Interviewer: A methionine sits one place from the end of the ribosome assembly RNA-binding protein YhbY, from Eubacteriales. How does a nanobody meet it?

The target: MINGKQRAMLRKMGNRLDPTIQIGKGGINENVINEARRELFDKELVKISVLRNVPESTKQISDEIARQTGAEVVQVIGRKFVLYKRNEEEPIIML

The starting nanobody, numbered sequentially: QVQLQESGGGLVQPGGSLRLSCAASGTFFSITVMGWYRQAPGKERELVASITAGGKTFYAESVEGRFTISRDNVKNTLYLQMNSLKPEDTAMYYCRDRVFSSWGQGTQVTVSS

Computed backbone of the complex, before any changes:
Amino acid sequence: MINGKQRAMLRKMGNRLDPTIQIGKGGINENVINEARRELFDKELVKISVLRNVPESTKQISDEIARQTGAEVVQVIGRKFVLYKRNEEEPIIML
Amino acid sequence: QVQLQESGGGLVQPGGSLRLSCAASGTFFSITVMGWYRQAPGKERELVASITAGGKTFYAESVEGRFTISRDNVKNTLYLQMNSLKPEDTAMYYCRDRVFSSWGQGTQVTVSS
Repeated sequence: MINGKQRAMLRKMGNRLDPTIQIGKGGINENVINEARRELFDKELVKISVLRNVPESTKQISDEIARQTGAEVVQVIGRKFVLYKRNEEEPIIML
Repeated sequence: QVQLQESGGGLVQPGGSLRLSCAASGTFFSITVMGWYRQAPGKERELVASITAGGKTFYAESVEGRFTISRDNVKNTLYLQMNSLKPEDTAMYYCRDRVFSSWGQGTQVTVSS
């Protein structure tokens, strides 16, 4: 979907994002998915953090949320990950 | 990190004009959506106008036809030209980067009746 140059730019942007969604003991649920969808629609880019008490790996969680939202995983660093999804109706980031 | 600094506010008579500026420091200005918001005393911040990286503009109904948003990607500066100002336009005006949710400190616009 996105090429390597586009991914590199999104990673630079992601480094400057603050997380806006936290995943805790309840794991991935419909509220988390809906929040991610809203953020992706509004900003195309979202950073999500995973609390230390979550047994699944951050990569497993990022892959599953990306699948359910139709997003791409931009980066996974420690307990945080960044998703990207182009808003086809109203593009926000010019890649 | 993106830092935003608004300027150009002031006291103006109804029907007057002002031009607001927002200086942005950062490498992402040219590829993001920028916007102007305003907040009157006791009210929530509201979107006034936005502009995409490609130059497509959107305006709140209350300001359409009177305000013009523009951007200069060389100077990393966002502008709001405000014409035919009304007392109800009195507010603190803020610029914002959509993706990073960064806010400036604001610039006061006061339109005396």

Designer: That residue, M94, lies in the target's tail, which the nanobody contacts along with helix residues M9, K12, M13, R16, D42 and K43. All structures and outcomes here are computed, and none is measured.

Interviewer: Would the nanobody bind better or worse after R98I, in CDR3?

Designer: Much worse, the prediction says. R98 hydrogen-bonds to the backbone of target D42 and rests against I92. Isoleucine is short and cannot make that bond, and no reliable pose emerges.

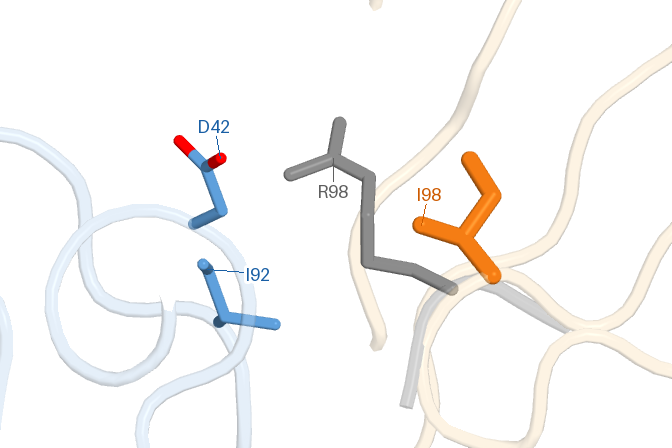
R98I near target D42 and I92, with the old side chain gray, the new orange and target residues blue. Here and below, any dashes link polar atoms that lie close in one sampled model; the text goes by what most predictions agree on, which may be fewer bonds.

Interviewer: Tell me whether F28V with V33Y, both in CDR1, affects binding.

Designer: It seems to: predicted binding weakens sharply. F28 covers target M9, K12, M13 and R16, while V33 touches I92. Either lost coverage or added bulk could explain why the pose becomes uncertain.

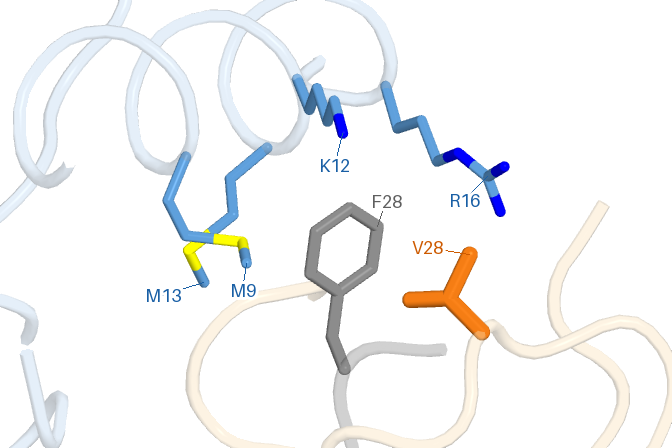
F28V overlaid on the earlier pose, near target M9, K12, M13 and R16.

Interviewer: If we introduce V99P in CDR3, should we expect improvement?

Designer: Yes, improvement is expected. Valine touches target I93; proline also reaches M13 and I92, and may stiffen the loop. Binder I31 loses target M13, but V33 gains a backbone hydrogen bond with I92. This becomes the template, the best design so far, on which further swaps are made.

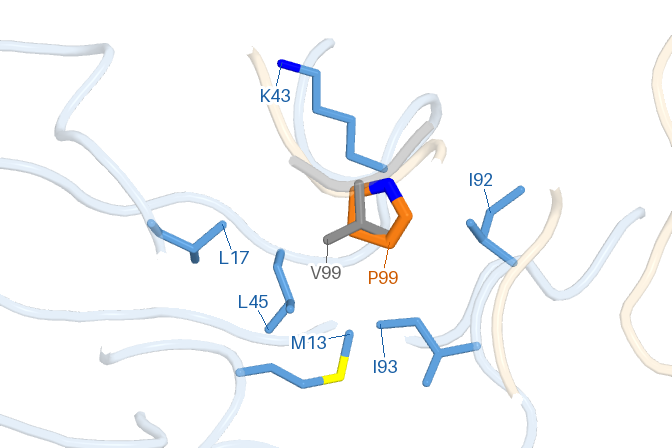
V99P among target M13, I92 and I93.

Interviewer: Briefly: F28L with R98K, and binding?

Designer: Predicted to impair it severely. Leucine keeps the hydrophobicity facing the target helix, and lysine the charge beside D42, yet no dependable pose remains. Shape may matter at either position.

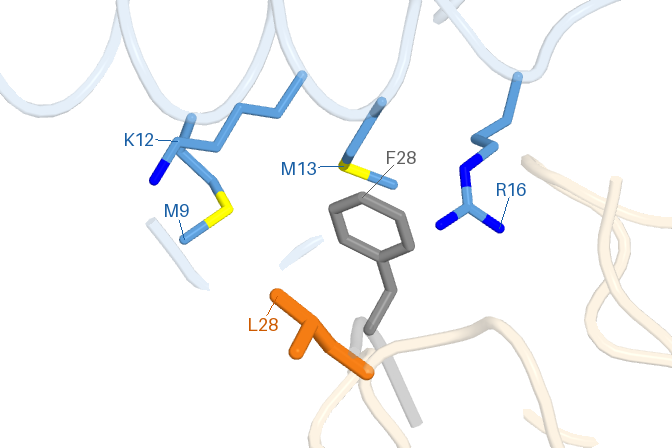
F28L overlaid on the earlier pose, near target M9, K12, M13 and R16.

Interviewer: Rate A53G, in CDR2.

Designer: Harmful, the prediction suggests. Alanine's methyl rests on target M94, which glycine hardly reaches. That small hydrophobic contact appears useful.

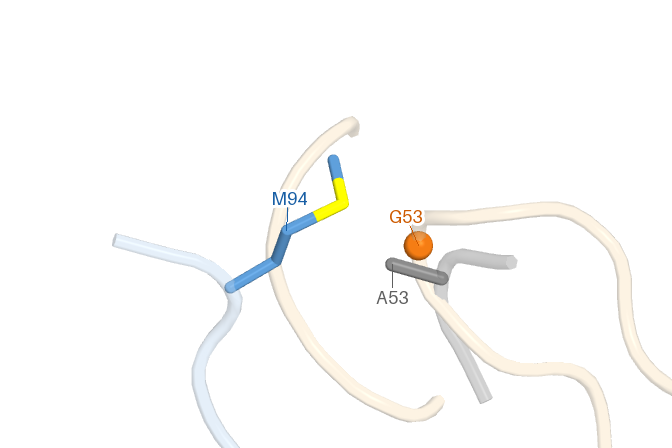
A53G beside target M94.

Interviewer: Better or worse after R98S with F100M, both in CDR3?

Designer: Far worse, as modelled. Serine lacks arginine's reach toward target D42, and methionine replaces a flat ring lying on M13, R16 and L17. With no trustworthy pose, the blame stays unassigned.

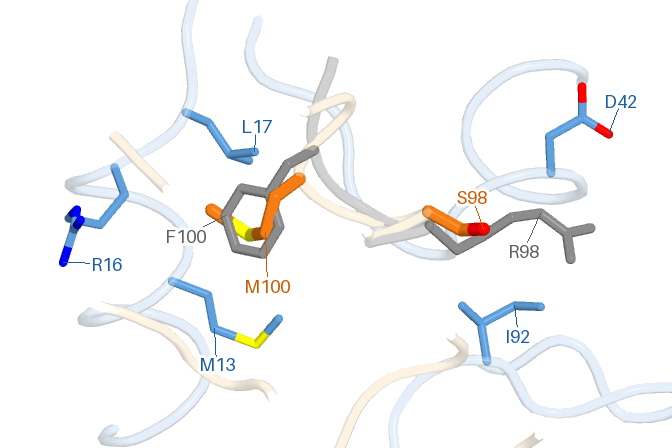
R98S and F100M near target M13, R16, L17, D42 and I92.

Interviewer: Does I31V in CDR1, with S101A in CDR3, affect binding?

Designer: It seems to: computed binding weakens. The shorter valine keeps its packing and backbone bond with target M94 but loses M9, as does binder F28. Alanine drops serine's hydrogen bond to target K43. Either swap could be responsible.

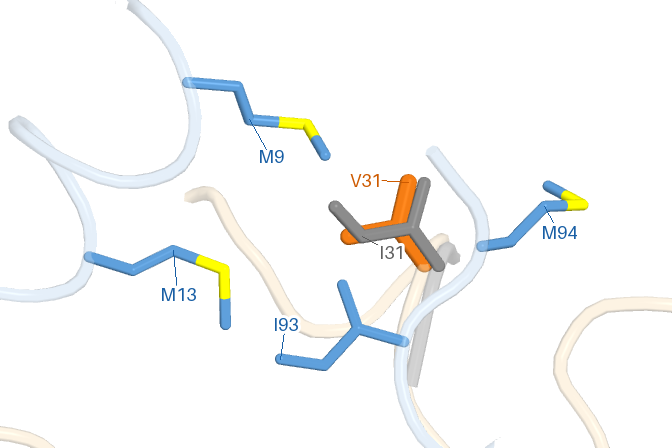
I31V near target M9, M13, I93 and M94.

Interviewer: Should we expect improvement from T32Y, in CDR1?

Designer: No, expect a steep decline. Threonine only grazes target M13, I92 and I93. Tyrosine yields no credible pose, perhaps because its ring cannot fit there.

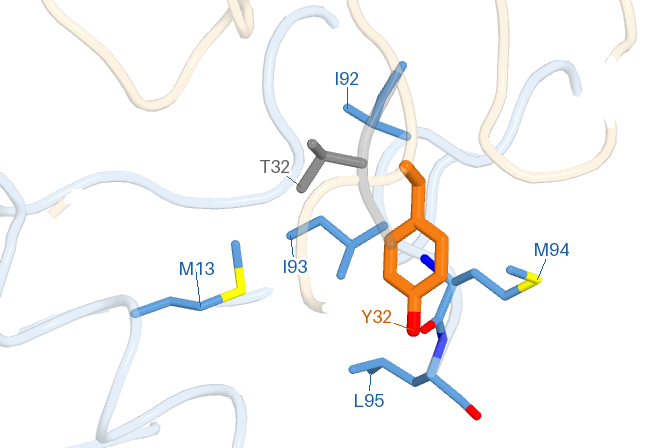
T32Y overlaid on the earlier pose, near target M13, I92 and I93.

Interviewer: Briefly: I31W with S101Y?

Designer: A heavy predicted loss. Large rings replace the isoleucine against target M9 and M94 and the serine bonded to K43. Crowding is plausible, but the pose is too uncertain to locate it.

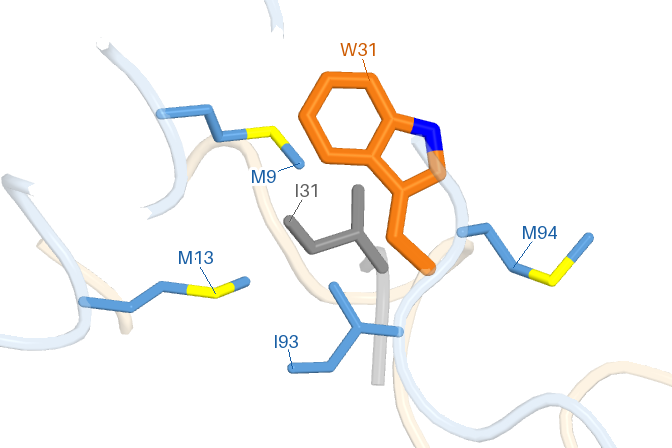
I31W near target M9, M13, I93 and M94.

Interviewer: How does P99E rate?

Designer: Very harmful, by prediction. Proline nestles among target M13, I92 and I93, where glutamate's charge would probably be costly to bury. The variant has no convincing pose.

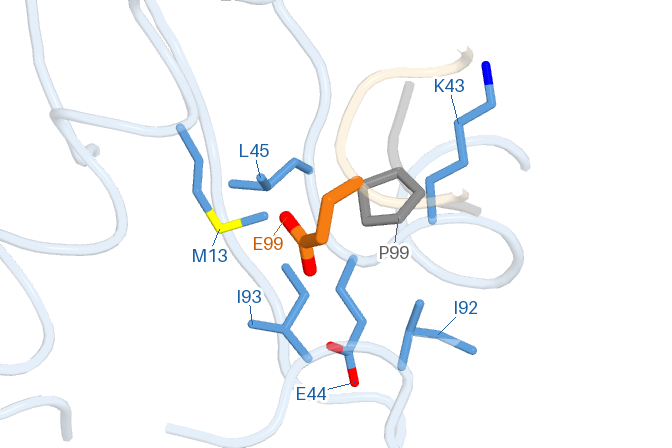
P99E overlaid on the earlier pose, near target M13, K43, I92 and I93.

Interviewer: Would binding be better or worse after V33T with F58R, in CDR2?

Designer: Better, the model says. Threonine keeps valine's packing and backbone bond with target I92, and adds another hydrogen bond to that backbone. F58 has no steady contact, whereas arginine forms a salt bridge with target E90, which binder T52 now touches too. The swaps share the credit, and both join the template.

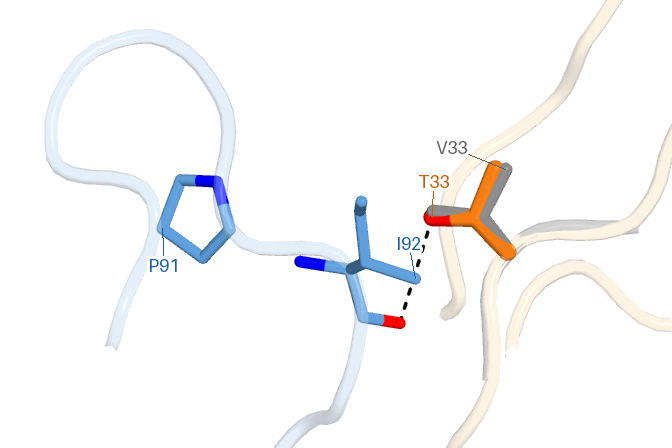
V33T beside target P91 and I92.

Interviewer: Tell me whether F28W with P99A affects binding.

Designer: Predicted binding weakens greatly. Tryptophan keeps target K12, M13 and R16 but misses M9, and alanine retains only I93 of proline's partners. Binder T52 also loses target E90, and S101 its bond to K43. Thinner hydrophobic packing is a likely cause.

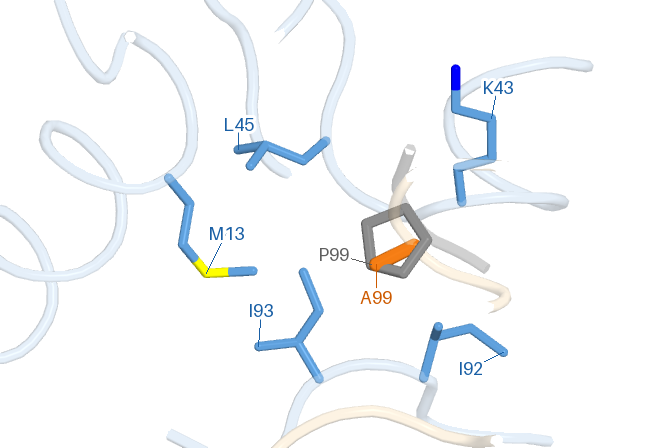
P99A near target M13, I92 and I93.

Interviewer: If we introduce I31L with P99H, should we expect improvement?

Designer: No, expect a large decline. Leucine shifts the branch point beside target M9 and M94, while histidine brings a larger, polar ring toward M13, I92 and I93. Either could spoil the fit, and no firm pose results.

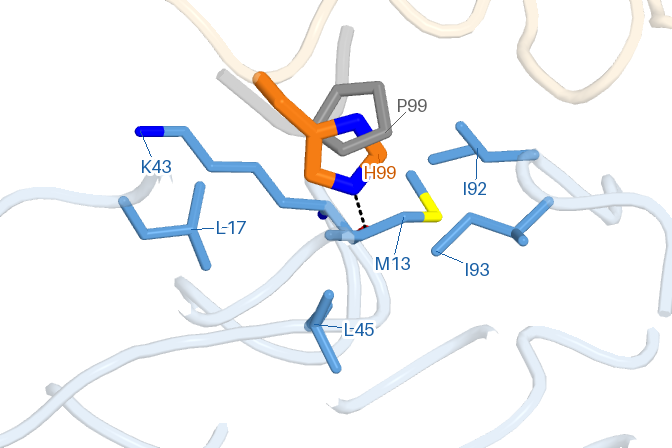
P99H near target M13, I92 and I93.

Interviewer: Briefly: T32I and binding?

Designer: Predicted to impair it. Threonine brushes target M13 and I92; isoleucine does likewise and skims I93. These faint contacts don't explain the decline.

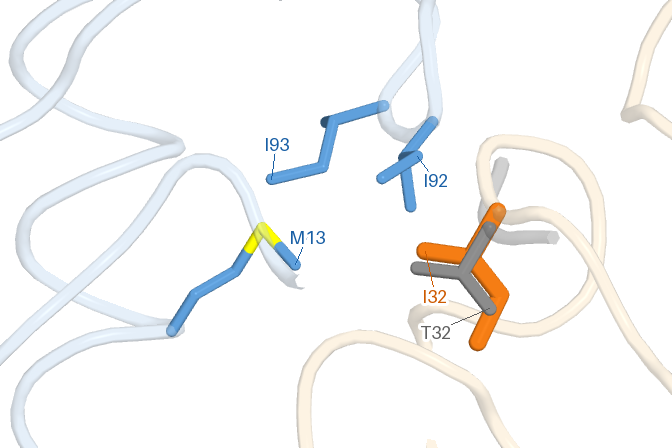
T32I near target M13, I92 and I93.

Interviewer: Rate T32I together with R98Y.

Designer: Beneficial, in the prediction. I32 still makes only glancing contact. Tyrosine gives up arginine's hydrogen bond and salt bridge with target D42, and merely skirts D42, K43 and I92. However, binder R96 now pairs with D42 and no longer sits close to the like-charged K43. Binder K56 gains a salt bridge with target E90, though S101 loses its bond to K43.

Since T32I alone scores as a loss, R98Y appears to drive the gain in this pairing, perhaps by letting R96 take over. Both swaps enter the template.

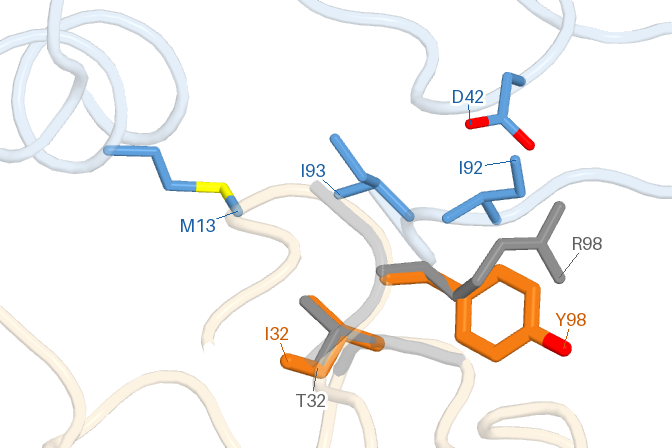
R98Y and T32I near target M13, D42, I92 and I93.

Interviewer: Better or worse after I31W with T52Y, in CDR2?

Designer: Much worse, as computed. Tryptophan preserves the contact with target M9 and the backbone bond to M94. Tyrosine leans on target P91 where threonine touches E90, and binder K56 loses its E90 salt bridge, although Q1 gains target R16. Disruption around E90 may be the cost, but tryptophan could contribute.

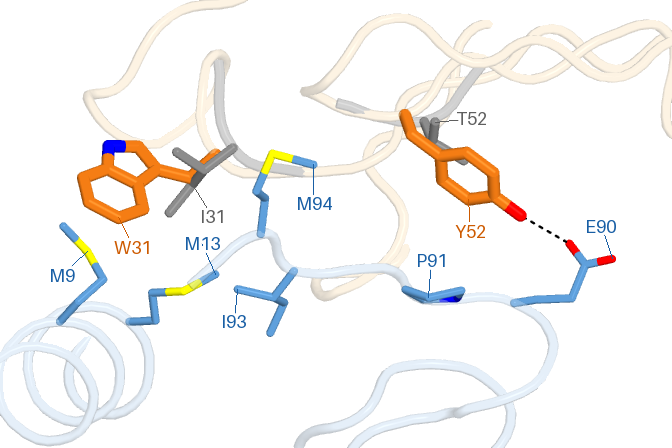
I31W and T52Y near target M9, E90, P91 and M94.

Interviewer: Does F28V with P99A affect binding?

Designer: It seems to: modelled binding falls steeply. Valine keeps only M13 of the target helix, and alanine only I93. Binder I31 and I32 pick up target I93 and M13, but T52, K56 and R58 all lose contacts with E90. Shrinking both side chains may unsettle the wider interface.

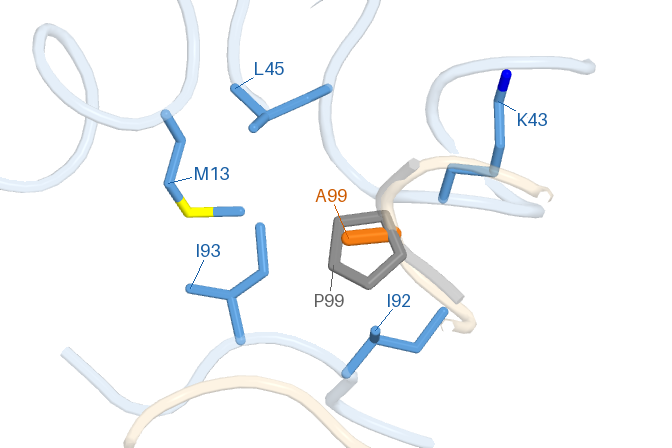
P99A beside target M13, I92 and I93.

Interviewer: Should we expect improvement from Y98F?

Designer: No, expect a decline. Without the hydroxyl, the ring still grazes target K43 and I92 but no longer D42, and binder R96 loses its D42 salt bridge. The hydroxyl may indirectly support that pairing, so tyrosine stays.

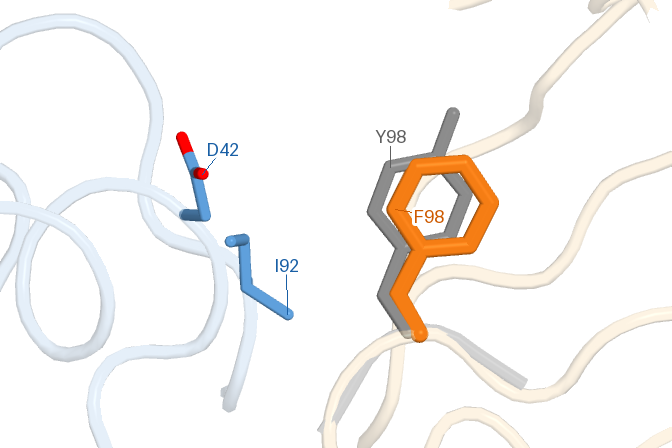
Y98F near target D42 and I92.

Interviewer: Which design comes out best?

Designer: The one carrying T32I, V33T, F58R, R98Y and V99P. It is predicted to bind far better than the start, with a confidently modelled interface.

Its sequence: QVQLQESGGGLVQPGGSLRLSCAASGTFFSIITMGWYRQAPGKERELVASITAGGKTRYAESVEGRFTISRDNVKNTLYLQMNSLKPEDTAMYYCRDYPFSSWGQGTQVTVSS

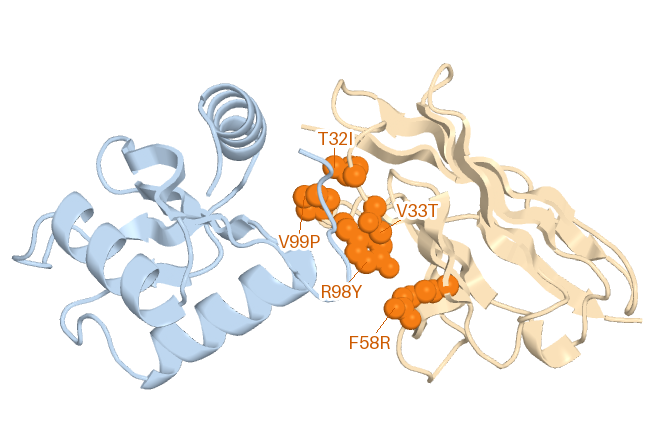
The final complex, with target pale blue, binder pale orange and changed side chains as orange spheres.

Interviewer: What does this target want from a binder?

Designer: The predictions favor hydrophobic cover over the target's M9 to L17 stretch, supplied by binder F28, I31 and F100, though these are only varied alongside other swaps. Compact P99 suits the patch of target M13, I92 and I93. Along the target's tail, they favor backbone hydrogen bonds from I31 to M94 and T33 to I92, with A53's methyl against M94.

Around that core, they favor positive charges meeting the target's acids: K56 and R58 at E90, and R96 at D42, with tyrosine preferred to phenylalanine at binder position 98. They disfavor glutamate at 99, tyrosine at 32, glycine at 53 and isoleucine at 98, and warn against combinations that thin the hydrophobic core or pull the binder away from E90.